# Side-chain swaps in an antibody Fv against dUTP diphosphatase

The target was dUTP diphosphatase from Candidatus Uhrbacteria.

Target sequence: MSLVLKVKKLDPRAQLPRYALTGDAGLDIFCLDAVVIPPHERVVVHTGVAIEIPAGFVGLMWDRGGHAAKRGLTNMGGVYDSGYRGEVLPILYNTTEAPVTLETGSGVSQLLIQTVENVEFSEVEELSSSERGENRWSSTGV

Starting Fv, numbered sequentially along each chain: VH: QVQLVQSGAEVKKPGSSVKVSCKVSGGFGSMEYFNWVRQAPGQGLEWMGRILTIVGDTNYAQKFQGRVTITADESTSTAYMELSSLRSEDTAVYYCARLDLKNLETIWGQGTMVTVSS VL: DIQMTQSPSSLSASVGDRVTITCQASQDIGKILNWYQHKPGKAPNLLISDASNLETGVPSRFSGSGSGTHFTFTISSLQPEDIATYYCQHDVTSRPVTFGQGTKLEIK

Predicted complex (target, then binder):
């Protein structure tokens, strides 16, 4: 059974999000117009689309690997709640010393749709023991 | 119940500038546009421009390009519209309107009368 | 900028009449068109979004239709409280927002 992501164009020129290949984790997100990202600056990228994420799910905006590895771009911010109805607006940061140009309609980010839990908090004075003995690696797993 | 409270009425001479403020009760949200719309006496509504407050991006109507500056101050939760080189045709009621991108709610300020006369 | 042209500029009708206002965009805007009601001394009130989507709390006598460049706003049975000026407005992401010139609606 497949979830339905409702997508609305906010501009007739907008390109709808899509999975490029069967089995991809993320939907490609495309820029509406060309964008220039100055060195060591962030820009908001207009996509011209809005989405309605089903209740119980979240949208997570992630880097495209090629943009991260080859162009030095990273996403900043990226949590889209199921109640969000505005334009999808990736924020891209340029980590390099040269401007980066993304052409009109190019893929700028990817969006993962996944389940999310809403927890109740319980303040405690102690946490339970875990299987992390003194002879194991650090809590980061390295 | 978020409210937008605008600065009071102003009387200005031609050639001067006016800066209208729009304060948001409860502070700015994370993803919001503030739009500025005016209505001159006997005329229709006219969009002037907007700001995306989280990063300060602005967009202006061509008619006002070069004369209008829209800013926001997160520390005071206040958006501003400054219009320079005023003419008698700029006499109007100026409205701010906040669009919350999370839920698409729009809230309007009460309006600010700006009168430009010699 | 995208030009929005409303017709008629003013309209006189009786309570209970069907009222129709049209709006023409100078270029294709898809369904990205809103209808506002504006009464003197009050802020504009959004009635219809996306050409046909009735906003919460708006009476069902209001409706809208159209796409592309031609749009229609209808009041099925005019009520006394509907006296106002009505505006179409586009909000296409890539272009500055524009309003139509307005249609002043009066009761005979």
């Amino acid at each position: 059974m497949s979830l339905v992501l409702k997508v609305k164009k906010l501009d007739p020129r907008a390109q709808l999000p899509r999975y490029a290949l069967t089995g991809d984790a993320g939907l490609d997100i495309f820029c509406l117009d060309a964008v220039v990202i100055p060195p060591h600056e962030r820009v908001v990228v207009h996509t011209g689309v809005a989405i309605e994420i089903p209740a119980g799910f979240v949208g997570l905006m992630w880097d495209r690997g090629g943009h991260a590895a080859k162009r030095g771009l990273t996403n900043m911010g990226g949590v889209y709640d199921s109640g969000y109805r505005g334009e999808v607006l990736p924020i891209l940061y340029n980590t390099t010393e040269a401007p980066v140009t993304l052409e009109t309609g190019s893929g700028v980010s990817q969006l993962l749709i996944q389940t999310v839990e809403n927890v109740e908090f319980s303040e405690v004075e102690e946490l339970s023991s875990s299987e992390r003995g003194e002879n194991r690696w650090s809590s980061t797993g390295v | 119940q978020v409210q937008l409270v605008q600065s009071g009425a102003e009387v200005k001479k031609p050639g001067s500038s006016v800066k209208v403020s729009c304060k948001v009760s409860g502070g700015f949200g994370s993803m919001e546009y503030f739009n500025w719309v005016r209505q001159a006496p006997g005329q229709g509504l006219e969009w002037m421009g907007r700001i995306l407050t989280i990063v300060g991006d602005t967009n202006y109507a061509q008619k006002f390009q070069g004369r209008v500056t829209i800013t926001a101050d997160e520390s005071t939760s206040t958006a501003y519209m400054e219009l320079s080189s005023l003419r008698s045709e700029d006499t109007a009621v100026y409205y701010c309107a906040r669009l919350d991108l999370k839920n698409l709610e729009t809230i309007w300020g009460q309006g600010t009368m700006v009168t430009v006369s010699s | 900028d995208i030009q929005m042209t409303q017709s008629p500029s003013s309209l006189s009708a009786s309570v209970g009449d069907r009222v129709t206002i049209t709006c023409q965009a100078s270029q294709d805007i898809g369904k990205i068109l809103n209808w506002y009601q504006h009464k003197p001394g009050k802020a504009p009130n959004l009635l219809i979004s996306d050409a046909s989507n009735l906003e919460t709390g708006v009476p069902s006598r209001f409706s809208g239709s159209g796409s592309g460049t031609h749009f229609t706003f209808t009041i099925s049975s005019l009520q006394p409280e509907d006296i106002a000026t009505y505006y179409c407005q586009h909000d296409v992401t890539s272009r500055p927002v524009t309003f139509g010139q307005g249609t002043k609606l009066e009761i005979k």

All structures and effects described here are model predictions, and none has been checked by experiment.

## Heavy D100N, heavy T106I and light V97A

Heavy D100N, heavy T106I and light V97A left computed binding about level with that of the parent, the starting Fv. None of these CDR3 positions made steady contact with the target before or after. Light D28 replaced light V92 against target P12, and the parent was retained.

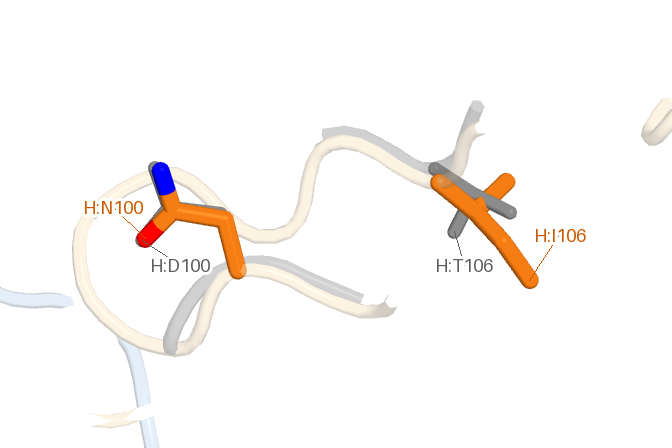
Heavy D100N and T106I, with old side chains gray and new ones orange; target residues, blue in close-ups, are too distant to appear. Each close-up shows one of several predicted models, with close polar atoms joined by dashes; the text follows the consensus of the predictions, so the two can differ.

## Light V92S and S94K

This pair of CDR-L3 swaps was predicted to weaken binding. Light V92 had packed on target D11 and P12, whereas serine hydrogen-bonded to D11 and the L10 backbone. Light K94 lay against target L32, D33 and H46, which its predecessor had scarcely reached. However, light T93 lost its bonds to the target L10 backbone, and the new polar contacts apparently did not compensate.

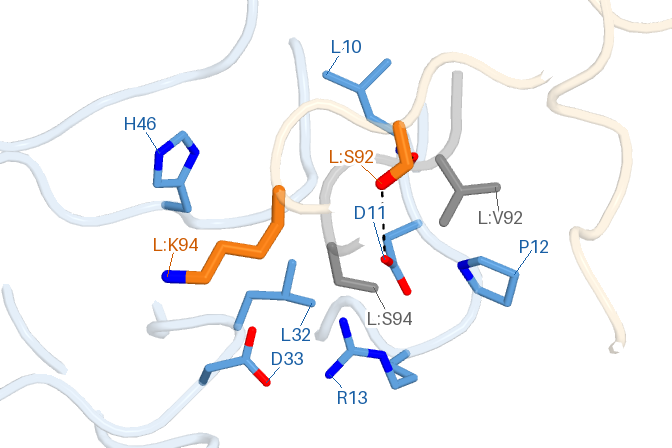
Light V92S and S94K with target L10 to R13, L32, D33 and H46.

## Heavy K102T, light I32M and light T93H

The design with heavy K102T, light I32M and light T93H was predicted to bind worse. Heavy T102 kept the backbone bond to target R85 but lacked the lysine's packing on Y84. Light H93 held on to target L10 while losing the threonine's contacts with L32, H46 and G48. These losses may have outweighed the wider reach of light M32, which added target K9 and P12.

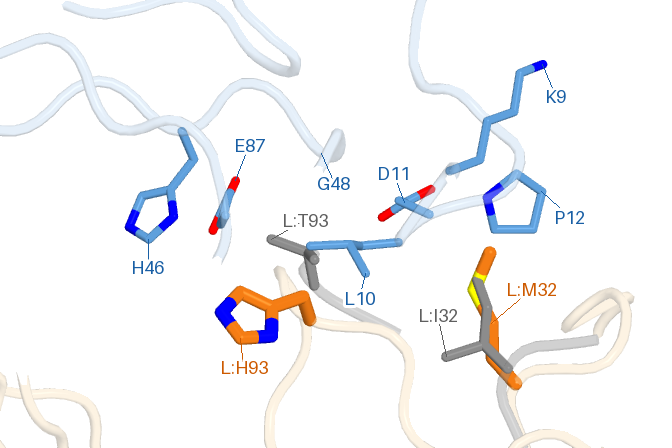
Light T93H and I32M near target K9 to P12, H46, G48 and E87.

## Heavy L101F, light D91E and light S94R

With heavy L101F, light D91E and light S94R, computed binding went down sharply. Heavy L101 in CDR-H3 had packed on target Y84 and G86 and formed a backbone hydrogen bond with G86. Phenylalanine made no steady contact, and heavy K102 and L104 lost their interactions with target R85. Light 91 remained peripheral. A new salt bridge from light R94 to target D33 did not rescue the design.

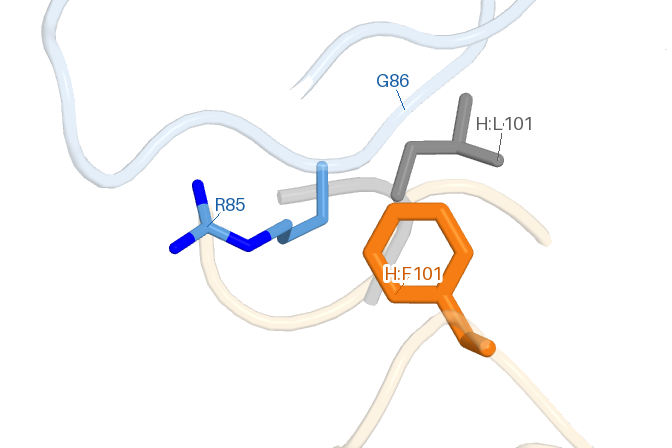
Heavy L101F near target R85 and G86, with the parent laid onto the new pose.

## Heavy L101I, heavy L104H and light D50G

Heavy L101I, heavy L104H and light D50G were predicted to destabilize the complex greatly. Heavy I101 left target Y84 and G86, heavy H104 lost the leucine's packing on target R85, and light G50 could not replace the aspartate's salt bridge to target K8. Any of these losses could have contributed.

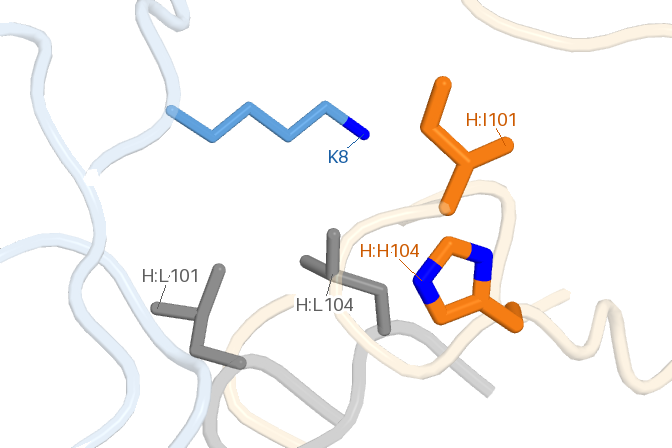
Heavy L101I and L104H with target K8, the parent superposed on the new pose.

## Heavy L101F

On its own, heavy L101F was predicted to weaken binding. The ring only grazed target G86, and the backbone bonds from heavy 101 and 102 to target G86 and R85 disappeared. A bulky ring probably prevented the close approach that these bonds require.

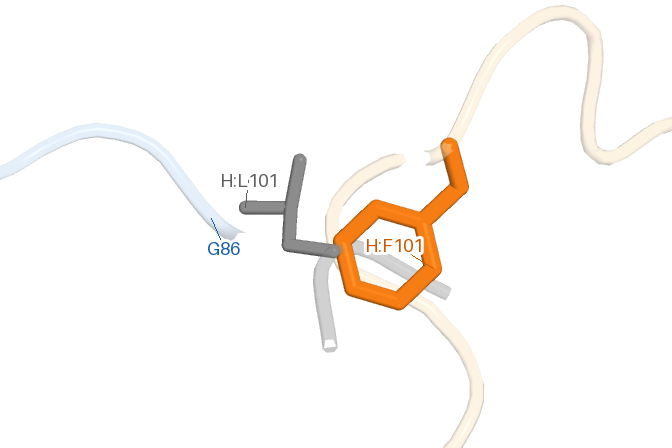
Heavy L101F beside target G86, with the parent laid onto the new pose.

## Heavy L101F and light T93N

Combining heavy L101F with light T93N gave a design far inferior to the parent by the score. CDR-H3 again lost its backbone bonds to the target. Light N93 hydrogen-bonded to target E87 but gave up the threonine's packing on L32, H46 and G48. The drop exceeded that for heavy L101F alone, suggesting that asparagine added to the cost.

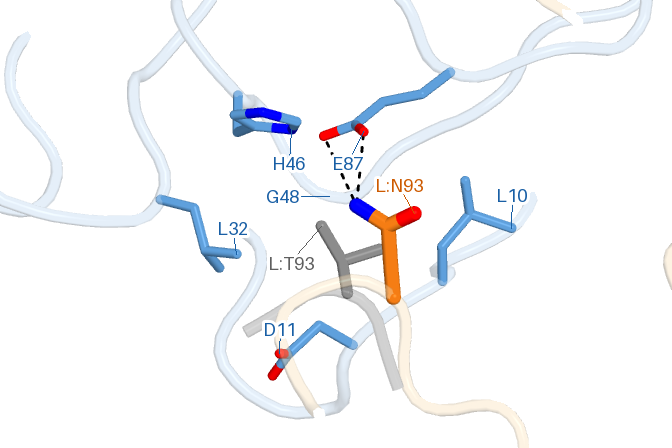
Light T93N among target L10, D11, L32, H46, G48 and E87.

## Heavy L101R

Computed binding fell steeply with heavy L101R. Arginine abandoned target Y84 and G86 and merely brushed L10, while heavy K102 and L104 lost their hold on target R85. A long, positive side chain seemed poorly suited to a close-fitting site beside another arginine.

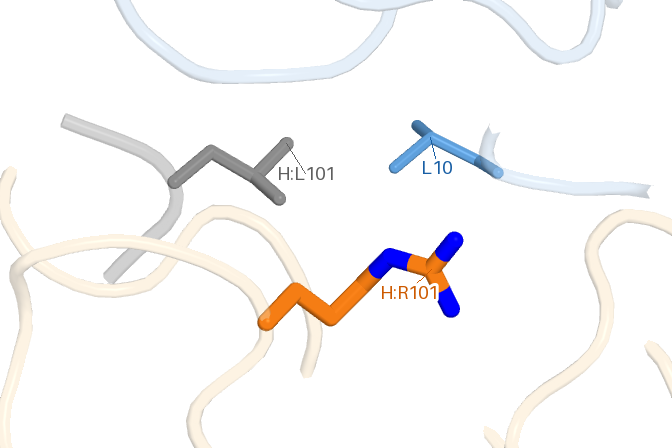
Heavy L101R and target L10, with the parent superposed on the new pose.

## Light G30I

Light G30I, in CDR-L1, was predicted to strengthen binding. Glycine had hardly touched target P12, whereas isoleucine packed along K9, D11 and P12. Light I32, V92 and T93 each gave up some packing on this target loop, but covering it with a nonpolar side chain apparently mattered more. This design became the parent.

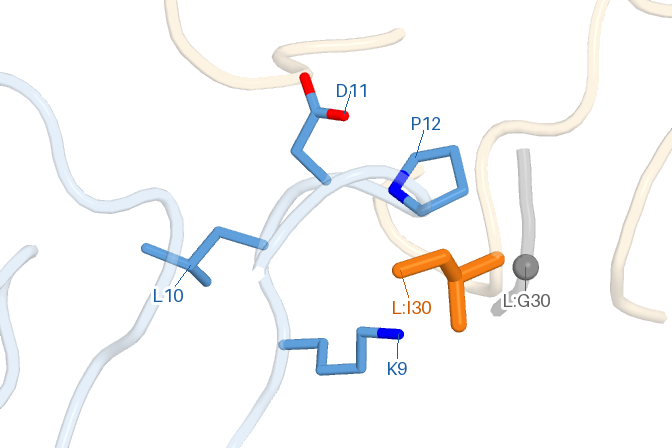
Light G30I against target K9, L10, D11 and P12.

## Heavy F34Y and L101V

Computed binding went up with heavy F34Y and L101V. Valine no longer reached target Y84 but preserved both the packing and the backbone bond at G86, consistent with a compact nonpolar residue fitting there. Heavy 34 had no steady target contact in either form. Heavy V55 gained target R42, and light T93 traded several contacts for a bond to target E87. Neither swap was isolated, and both were carried forward.

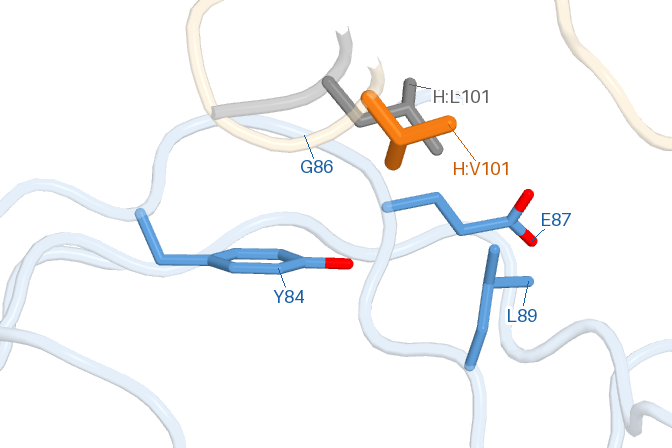
Heavy L101V with target Y84, G86, E87 and L89.

## Heavy D100N, heavy V101L and light S94Y

Heavy D100N, heavy V101L and light S94Y were together predicted to destabilize the complex. Heavy L101 recovered target Y84, and light Y94 extended beyond target H46 to hydrogen-bond with D11 and the L10 backbone. Heavy N100 stayed out of contact, and heavy V55 lost target R42. These mostly added contacts did not explain the decline, and the parent was kept.

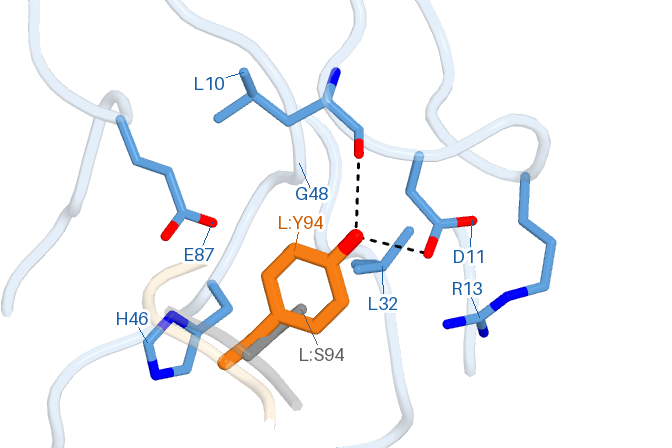
Light S94Y near target L10, D11, R13, L32, H46, G48 and E87.

## Heavy T53P, D57E and D100N

The design carrying heavy T53P, D57E and D100N was predicted to bind better. In CDR-H2, heavy D57 had only skimmed target V44. The longer glutamate packed on V44 and H46 and hydrogen-bonded to H46, which also gained a bond from the light T93 backbone. Heavy 53 and 100 remained without steady contacts. The extra reach was a plausible cause, although proline may also have stiffened the loop. All three swaps entered the parent.

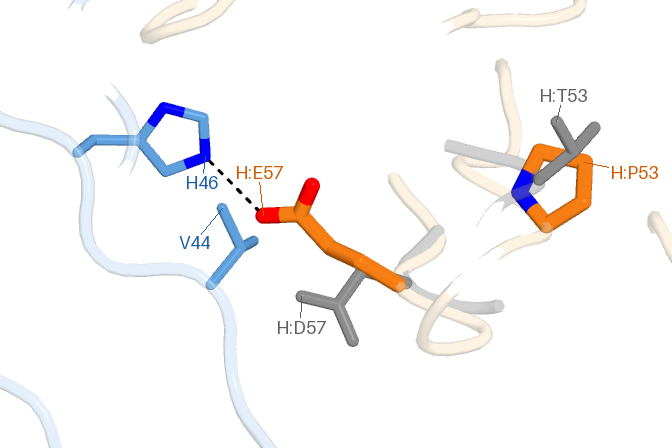
Heavy D57E and T53P with target V44 and H46.

## Heavy L104H, light D50S and light V92P

Heavy L104H, light D50S and light V92P were predicted to weaken binding severely, and the complex could not be modelled with confidence. In the parent, heavy L104 had packed on target R85 and G86, light D50 had paired with target K8, and light V92 had been marginal. Losing that packing and charge pair may have been responsible, but the new contacts were unknown.

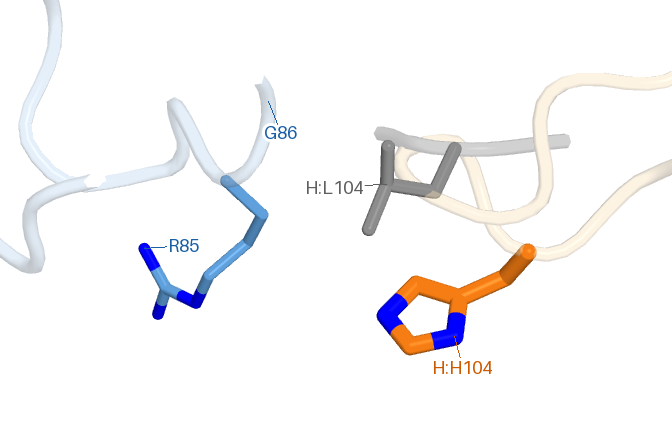
Heavy L104H with target R85 and G86, the variant laid onto the parent's pose.

## Heavy V101S and light R95N

With heavy V101S and light R95N, computed binding went far down. Heavy S101 lost the valine's contacts with target G86. Light N95 lacked the arginine's salt bridge to target D11, though it also removed a like charge near R13. The Fv shifted, and CDR-H2 lost contacts with target R42 and V44, suggesting that one or both original residues helped set the pose.

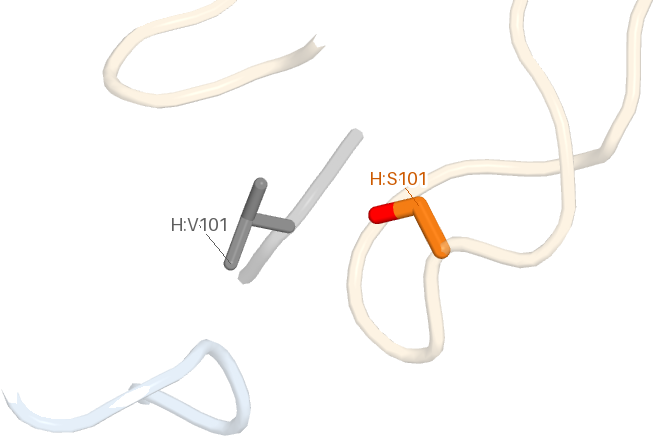
Heavy V101S, with the parent laid onto the new pose and no target residue close enough to draw.

## The best design

The best design carried light G30I and heavy F34Y, T53P, D57E, D100N and L101V. It was predicted to bind far better than the starting Fv, with a confidently modelled interface.

Final sequence: VH: QVQLVQSGAEVKKPGSSVKVSCKVSGGFGSMEYYNWVRQAPGQGLEWMGRILPIVGETNYAQKFQGRVTITADESTSTAYMELSSLRSEDTAVYYCARLNVKNLETIWGQGTMVTVSS VL: DIQMTQSPSSLSASVGDRVTITCQASQDIIKILNWYQHKPGKAPNLLISDASNLETGVPSRFSGSGSGTHFTFTISSLQPEDIATYYCQHDVTSRPVTFGQGTKLEIK

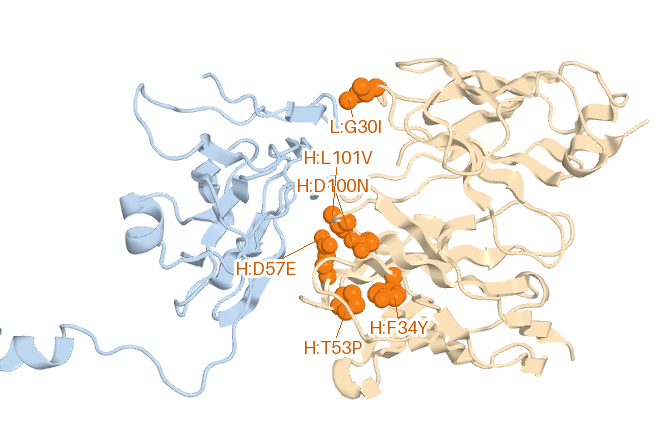
The final complex, with the target pale blue, the Fv pale orange and the changed side chains as orange spheres.

## What the predictions favor

The predictions favored backbone pairing of heavy 101 and 102 with target G86 and R85, supported by packing from heavy K102 and L104. Valine or leucine suited heavy 101. Phenylalanine and arginine lowered computed binding on their own, while isoleucine and serine appeared only in unfavorable combinations.

Target K9 to P12 favored nonpolar cover from light I30, with light I32 on L10. The surface around target R42, V44 and H46 accommodated nonpolar heavy L52 and V55 and a glutamate at heavy 57. The best design also kept light T93 between target H46 and E87, and the salt bridges from light D50 to target K8 and light R95 to target D11, although none of these residues was changed alone.

The predictions argued against disturbing the CDR-H3 backbone bonds or removing those charge pairs. Larger residues at light 94 added contacts, but no design containing one was predicted to bind better.